# Editing a minibinder against a Bacillota ferredoxin domain

The starting design is an 88-residue minibinder that lays its third helix across a (2Fe-2S) ferredoxin domain-containing protein from Bacillota. Structures and effects on binding all come from computation, with no experiment behind them.

Target sequence: MLVIKVCVGSSCHLRGAYGVINKIKDLLAKKELEGKVKLEACFCQNNCHEAVNITVGDEVVSGVTPDNVVQRLAVYLQEIE

Starting binder: GPEHFSKKAMKYIAKFMAATAKEVEKELKKSKDGTLSKEELIAILEKIRKEHEKDFEKSAELREFYKIIMIIVEIGMSAKDFLMFNLN

Predicted starting complex, target first:
Amino acid sequence: MLVIKVCVGSSCHLRGAYGVINKIKDLLAKKELEGKVKLEACFCQNNCHEAVNITVGDEVVSGVTPDNVVQRLAVYLQEIE
Amino acid sequence: GPEHFSKKAMKYIAKFMAATAKEVEKELKKSKDGTLSKEELIAILEKIRKEHEKDFEKSAELREFYKIIMIIVEIGMSAKDFLMFNLN
């Protein structure tokens, strides 16, 4: 079971986090991976940045946006498809 | 910027979150194990939304914030994490 955590810390990240979460949910559904991948939120306190941090398993993936999340995740999801 | 809620919306959001936190604390005191289920937290959010319906009618950004909070709770925010959540 691969766990993807989306950082949710402050109001300045919330719109980005919402977009990232929805893109990940859509991607997992499209690839039929909901049984292999768990999507979670994690509470963290960040300064106001425009991009979202996520973790994929043990690896931190920074600078994630709704526009780049599918590409940033491709390498991780290819290994479990 | 586009990632920030407006100062006007933040007043509505702070009011909503303060009322929600108060209700979460009240329900945590009643809880046998000091936790709330996902369903209980969602029910509190829905209750407070109804009580603040006029604010929700006035602020599209408050409605947007509510959608965001609901998805975060859906994927797994505990009641204690909700109370620790800071809108700075």

Along that helix, binder F65, I68, I71, I72 and I75 cover a mostly nonpolar patch that includes target V8, L14, Y18 and I21. Binder E61 and E64 form salt bridges with target R15, and E74 pairs with target K25. The binder's N-terminal loop also reaches R15, while F85 in helix 4 rests against target L14 and F43.

Each step edits the best design so far and is compared with it. Edits always refer to binder residues.

## 1. E3→L/I71→F

E3, in the N-terminal loop, only grazes the target from S11 to G16. I71 in helix 3 lies against target Y18 and I21.

At first pass, the pair is predicted to hurt binding and is dropped. The complex cannot be modelled reliably, so there are no new contacts to inspect. The phenyl ring might crowd the target helix, but either edit could be responsible.

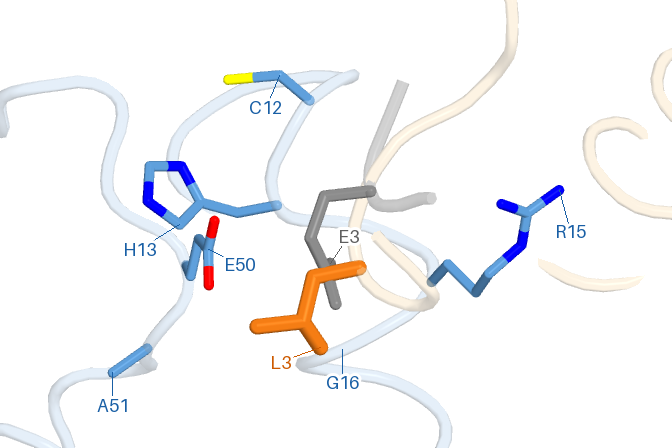
E3→L near target C12, H13, R15 and E50, with the old side chain gray, the new one orange and target residues blue. The close-ups each come from a single predicted structure, whose polar contacts are dashed; only those that persist from model to model count as bonds in the text.

## 2. F5→N

F5, in the same loop, leans on target L14 and R15.

With asparagine there, the complex is expected to be less stable, so F5 stays. No dependable pose emerges. A small polar amide is probably a poor substitute for a ring covering leucine and the aliphatic stem of arginine.

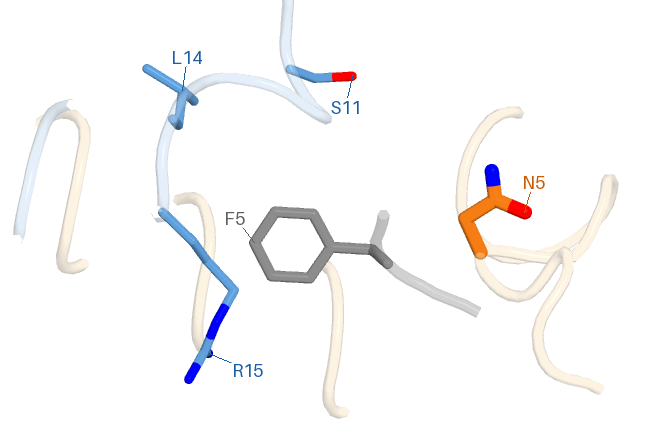
F5→N with target S11, L14 and R15.

## 3. F5→V

The same ring against target L14 and R15 now becomes valine, which is nonpolar but short and branched.

Given this edit, the model expects greatly diminished binding, and it is discarded. Again the pose is uncertain. Taken with the asparagine result, this suggests that position 5 needs the size or flat shape of phenylalanine as well as its hydrophobicity.

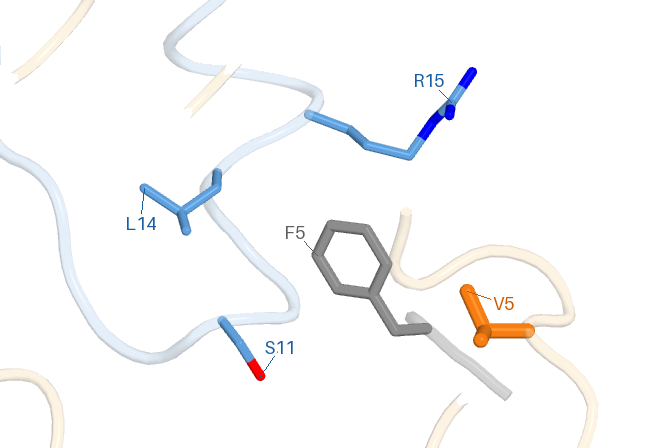
F5→V beside target S11, L14 and R15.

## 4. I68→V

I68 sits in the middle of helix 3, touching target L14, R15 and Y18. Valine is one carbon smaller.

The prediction is that this hurts binding, so the starting design stands. V68 keeps L14 and Y18 but no longer reaches R15. New contacts from binder F85 to target G9 and from binder L87 to target S11 do not make up the difference. The lost reach toward R15 is a plausible cause.

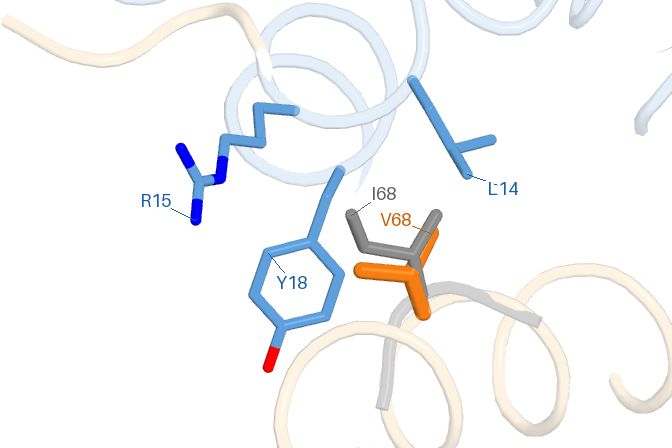
I68→V among target L14, R15 and Y18.

## 5. M10→V

M10 in helix 1 just brushes target S11.

With valine in its place, the modelled complex is about as stable as before, and the edit is not kept. V10 makes no consistent contact with the target, so the methionine's light touch was probably worth little.

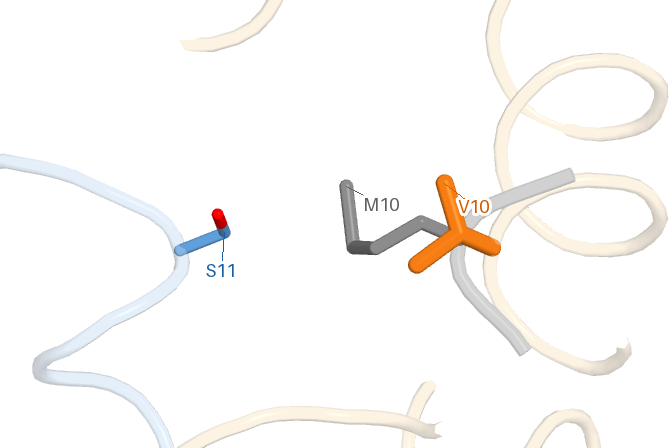
M10→V near target S11.

## 6. E64→W/I75→Y

Both positions are in helix 3. E64 lies along target R15 and forms a salt bridge with it, while I75 nestles against target I21, L39, E40 and A41.

With both aromatics in place, the model expects diminished binding, and the pair is set aside. It yields no trustworthy pose. Tryptophan cannot supply the negative charge for R15, and tyrosine may be too large for its pocket, but this step cannot separate those possibilities.

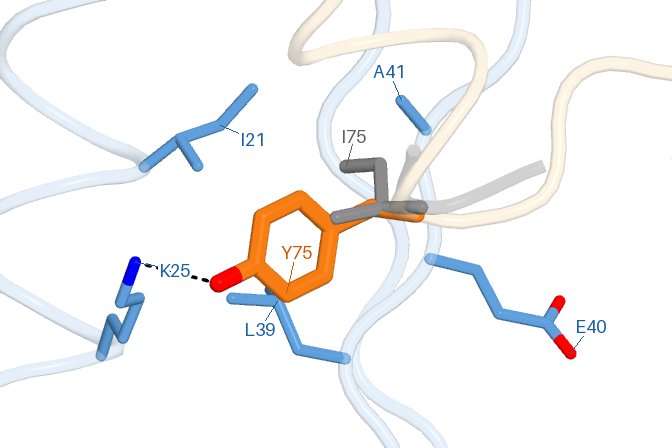
I75→Y with target I21, K25, L39, E40 and A41.

## 7. I68→E/I71→D

Two isoleucines in helix 3 become acids. I68 touches target L14, R15 and Y18, and I71 touches Y18 and I21.

In the model, the pair looks binding-neutral and is not carried forward. E68 forms a salt bridge with R15, D71 hydrogen-bonds to Y18, and both still lie against that tyrosine. Binder K67 also bonds to Y18, and binder I72 picks up L14. Meanwhile, R15 loses its backbone hydrogen bonds from binder P2 and H4 and its salt bridge with binder E61. Gains and losses may simply cancel.

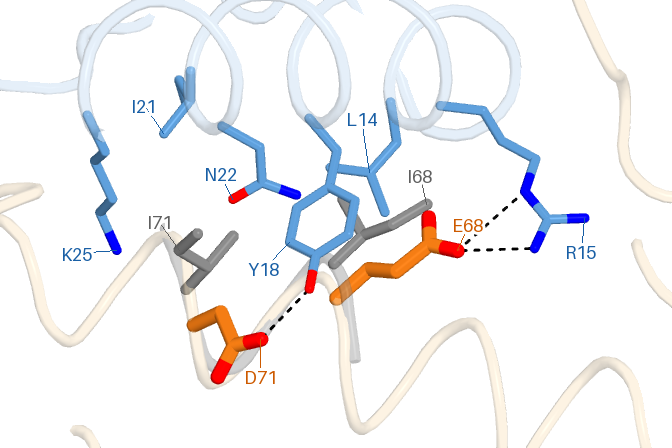
I68→E/I71→D facing target L14, R15, Y18, I21, N22 and K25.

## 8. M17→K

M17 in helix 1 has no regular contact with the target.

Once the binder acquires this lysine, the complex is predicted to be much more stable, and this becomes the best design so far. K17 hydrogen-bonds to target S11. Farther away, the backbone of binder G76 bonds to that of target A41, and binder M77 settles against A41 and C42, though binder I71 loses target I21.

The long side chain and its terminal amine suit an exposed serine. So large a gain probably also reflects better seating against the target strand.

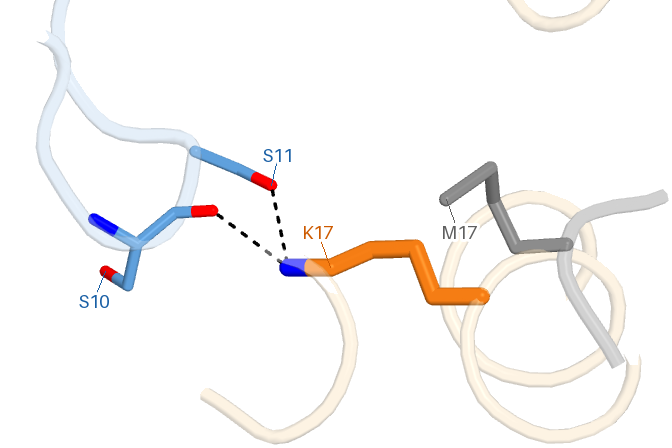
M17→K next to target S10 and S11.

## 9. F85→T

F85 extends from helix 4 to meet target V8, L14 and F43.

The prediction is that threonine hurts binding badly, so F85 is retained. T85 makes only glancing contact with V8, G9 and F43, and binder N88 loses F43 as well. Binder I75 gains target L39, to little avail. The ring seems to fill a nonpolar hollow that a small polar residue leaves open.

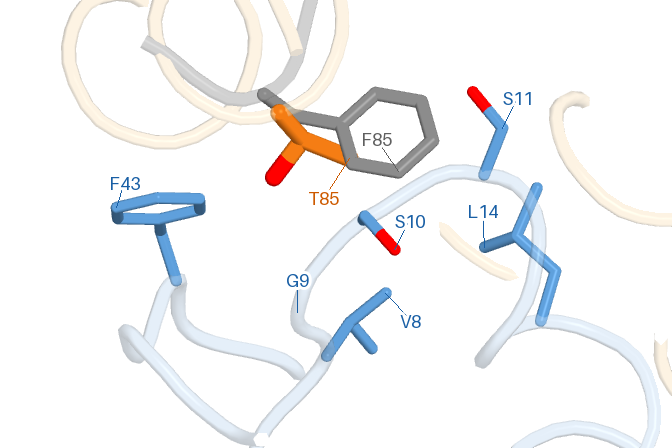
F85→T with target V8, G9, S11, L14 and F43.

## 10. E3→K

E3 lies at the fringe of the interface, in faint contact with target H13, R15, G16 and E50.

With the charge reversed, the complex is expected to be more stable, and K3 joins K17 in the best design so far. The lysine itself only skims C12, R15 and E50. The likely benefit is electrostatic, since a positive charge replaces a negative one near the acidic E50.

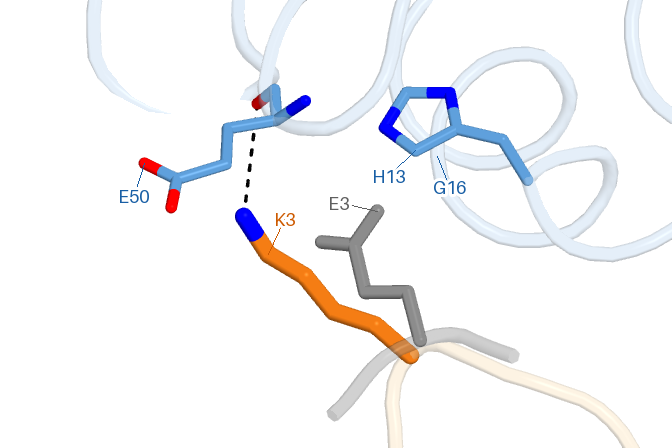
E3→K near target H13, G16 and E50.

## 11. I71→D/M77→L

I71 now rests only on target Y18. M77, in the loop after helix 3, touches target V8, A41 and C42.

Given these edits, the model expects improved binding, and both enter the best design so far. D71 stays against Y18 and hydrogen-bonds to it, as does binder K67, echoing step 7. L77 keeps A41 and C42 but gives up V8. Binder I72 trades target V8 for I21, and binder F5 loses a contact with target S11.

Satisfying the tyrosine's hydroxyl could explain the gain, but neither edit is tested alone, so neither can claim it.

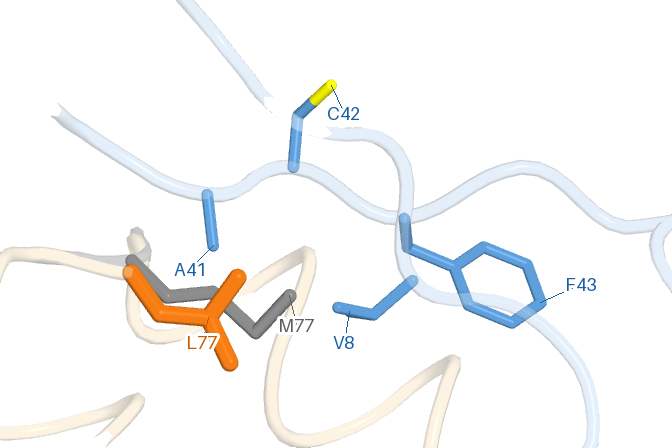
M77→L with target V8, A41, C42 and F43.

## 12. D81→E

D81 in helix 4 sits against target C42 and F43 and hydrogen-bonds to the F43 backbone.

The longer acid is predicted to hurt binding, so D81 stays. E81 still touches both residues, but the hydrogen bond is gone. Binder K3 also loses the salt bridge it has by now with target E50, and binder I72 loses target I21. The extra methylene probably carries the carboxylate past its backbone partner.

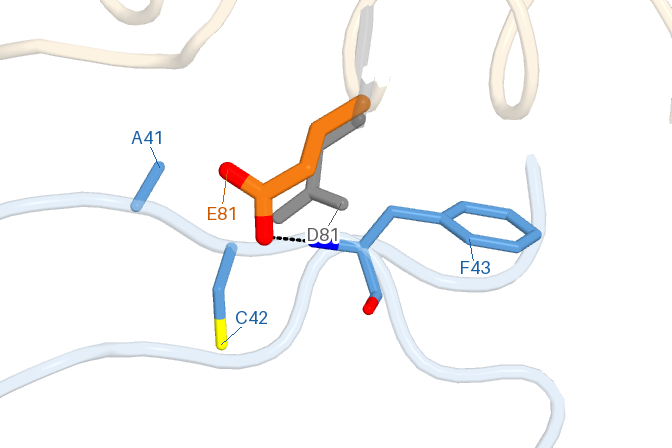
D81→E beside target A41, C42 and F43.

## 13. L77→I

L77 covers target A41 and C42. Isoleucine has the same size but branches closer to the backbone.

With this swap, the computed complex is roughly as stable as before, and leucine remains. I77 touches only A41, and contacts lapse from binder K3, I72 and F85 to target E50, I21 and F43, respectively. The contact changes alone do not explain why this costs so little.

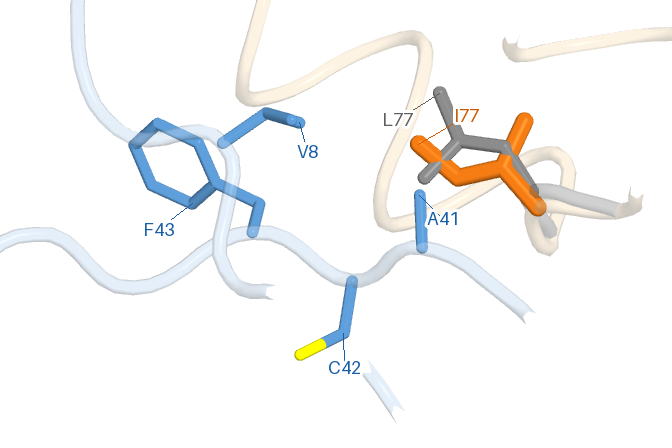
L77→I with target V8, A41, C42 and F43.

## 14. F65→T

F65 in helix 3 presses against target L14.

Given threonine here, the model expects diminished binding, and the edit is dropped. T65 hardly reaches L14. Binder H4 also loses its hydrogen bonds with target C12 and R15, and binder E61 loses its salt bridge to R15. The ring may both cover the leucine and brace the neighboring polar contacts.

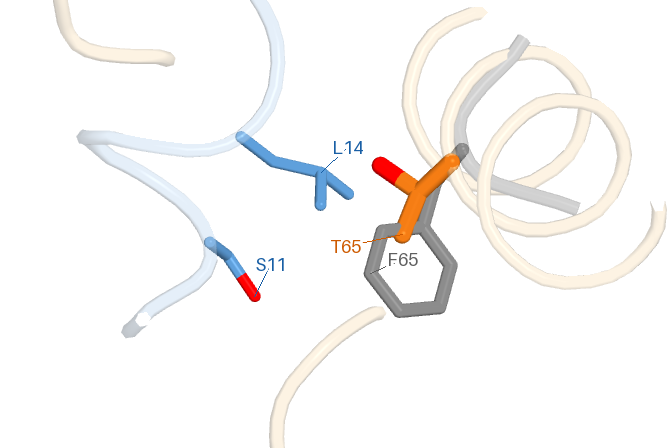
F65→T near target S11 and L14.

## 15. P2→E/F65→L

P2 hydrogen-bonds through its backbone to target R15, and F65 again starts against target L14.

This combination is predicted to hurt binding severely and is not kept. E2 preserves the backbone bond, and L65 still touches L14. Binder I69 loses L14 and binder D81 loses its bond to target F43, while binder F5 and F85 gain target S11.

Those changes hardly account for so large a drop. Losing the aromatic ring would fit step 14, but losing proline's rigidity could matter too.

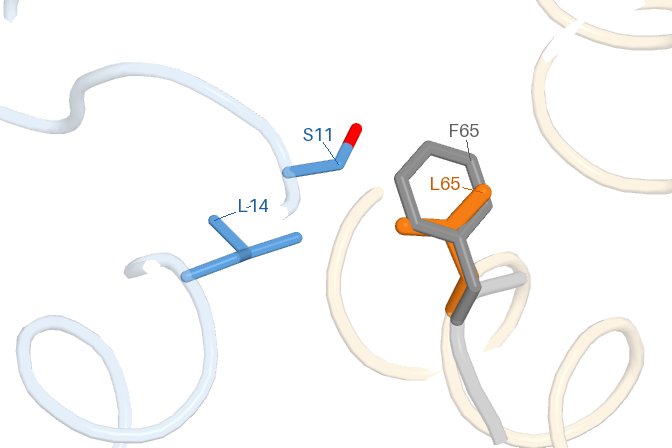
F65→L near target S11 and L14.

## 16. N88→H

N88, the binder's C-terminal residue, rests against target F43.

With histidine there, the complex is predicted to be about as stable as before, so N88 stays. H88 keeps F43 and adds a hydrogen bond to target Q45. At a chain end, that bond may do little more than replace one with water.

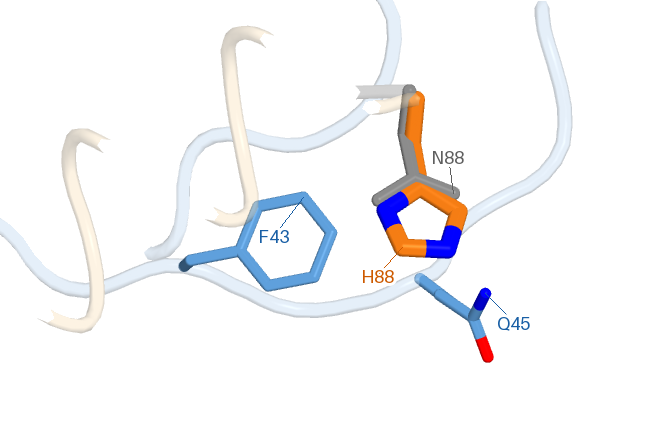
N88→H with target F43 and Q45.

## 17. I68→V/I75→S

In helix 3, I68 now contacts target L14 and Y18, while I75 contacts target I21 and E40.

Given both smaller side chains, the model expects sharply diminished binding, and the pair is discarded. The binder shifts on the target, with V68 meeting S11 and L14 and S75 finding no lasting partner. Shrinking both residues probably loosens the helix's grip. Valine alone was unfavorable in step 4, though on an earlier design, so the serine's share is uncertain.

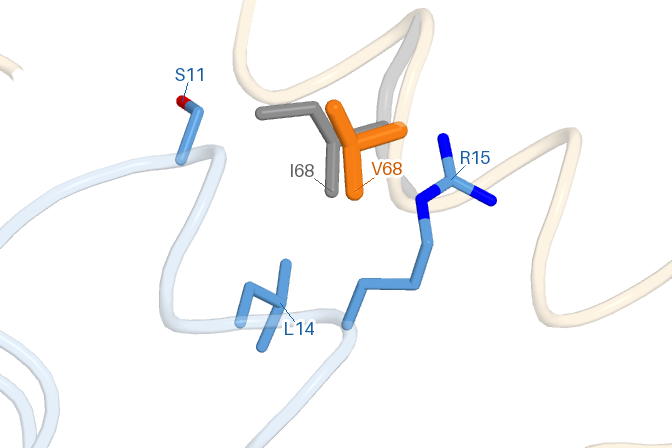
I68→V with target S11, L14 and R15, the old binder superimposed on the new pose.

## What this target wants from a binder

The overall best design comes from step 11 and carries E3→K/M17→K/I71→D/M77→L. It is predicted to bind far better than the start, with a confidently modelled interface.

Final binder: GPKHFSKKAMKYIAKFKAATAKEVEKELKKSKDGTLSKEELIAILEKIRKEHEKDFEKSAELREFYKIIMDIVEIGLSAKDFLMFNLN

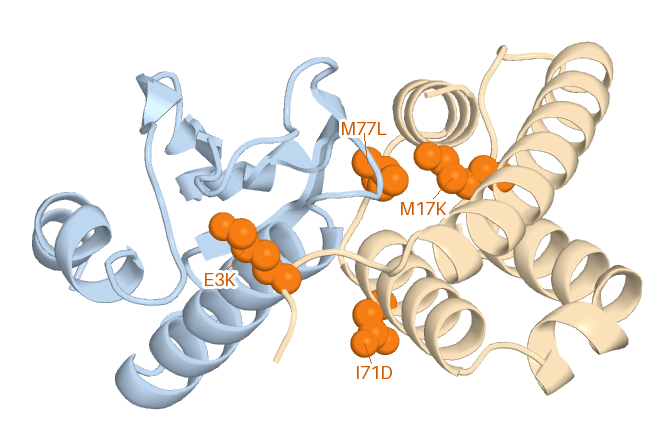
The final complex, with the target pale blue, the binder pale orange and side chains that differ from the start shown as orange spheres.

The predictions favor large nonpolar side chains around target L14, R15 and F43, especially phenylalanine at binder positions 5, 65 and 85. They also favor keeping isoleucine at 68, over target L14 and Y18, and more tentatively at 75, over I21. At binder position 77, leucine and isoleucine serve about equally well against the target strand.

Around that core, they favor polar groups of the appropriate charge and reach: binder K17 for target S11, K3 near target E50, and the short D81 for the backbone of target F43. Binder E61 and E64 remain paired with target R15. Binder D71 and K67 bond to target Y18, although the aspartate's predicted benefit is seen only together with L77.

The predictions argue against shrinking the core side chains or lengthening D81, and neither pair of edits that adds aromatic bulk to helix 3 fares well. The swaps tried at binder positions 10 and 88 make little computed difference, even when one adds a hydrogen bond.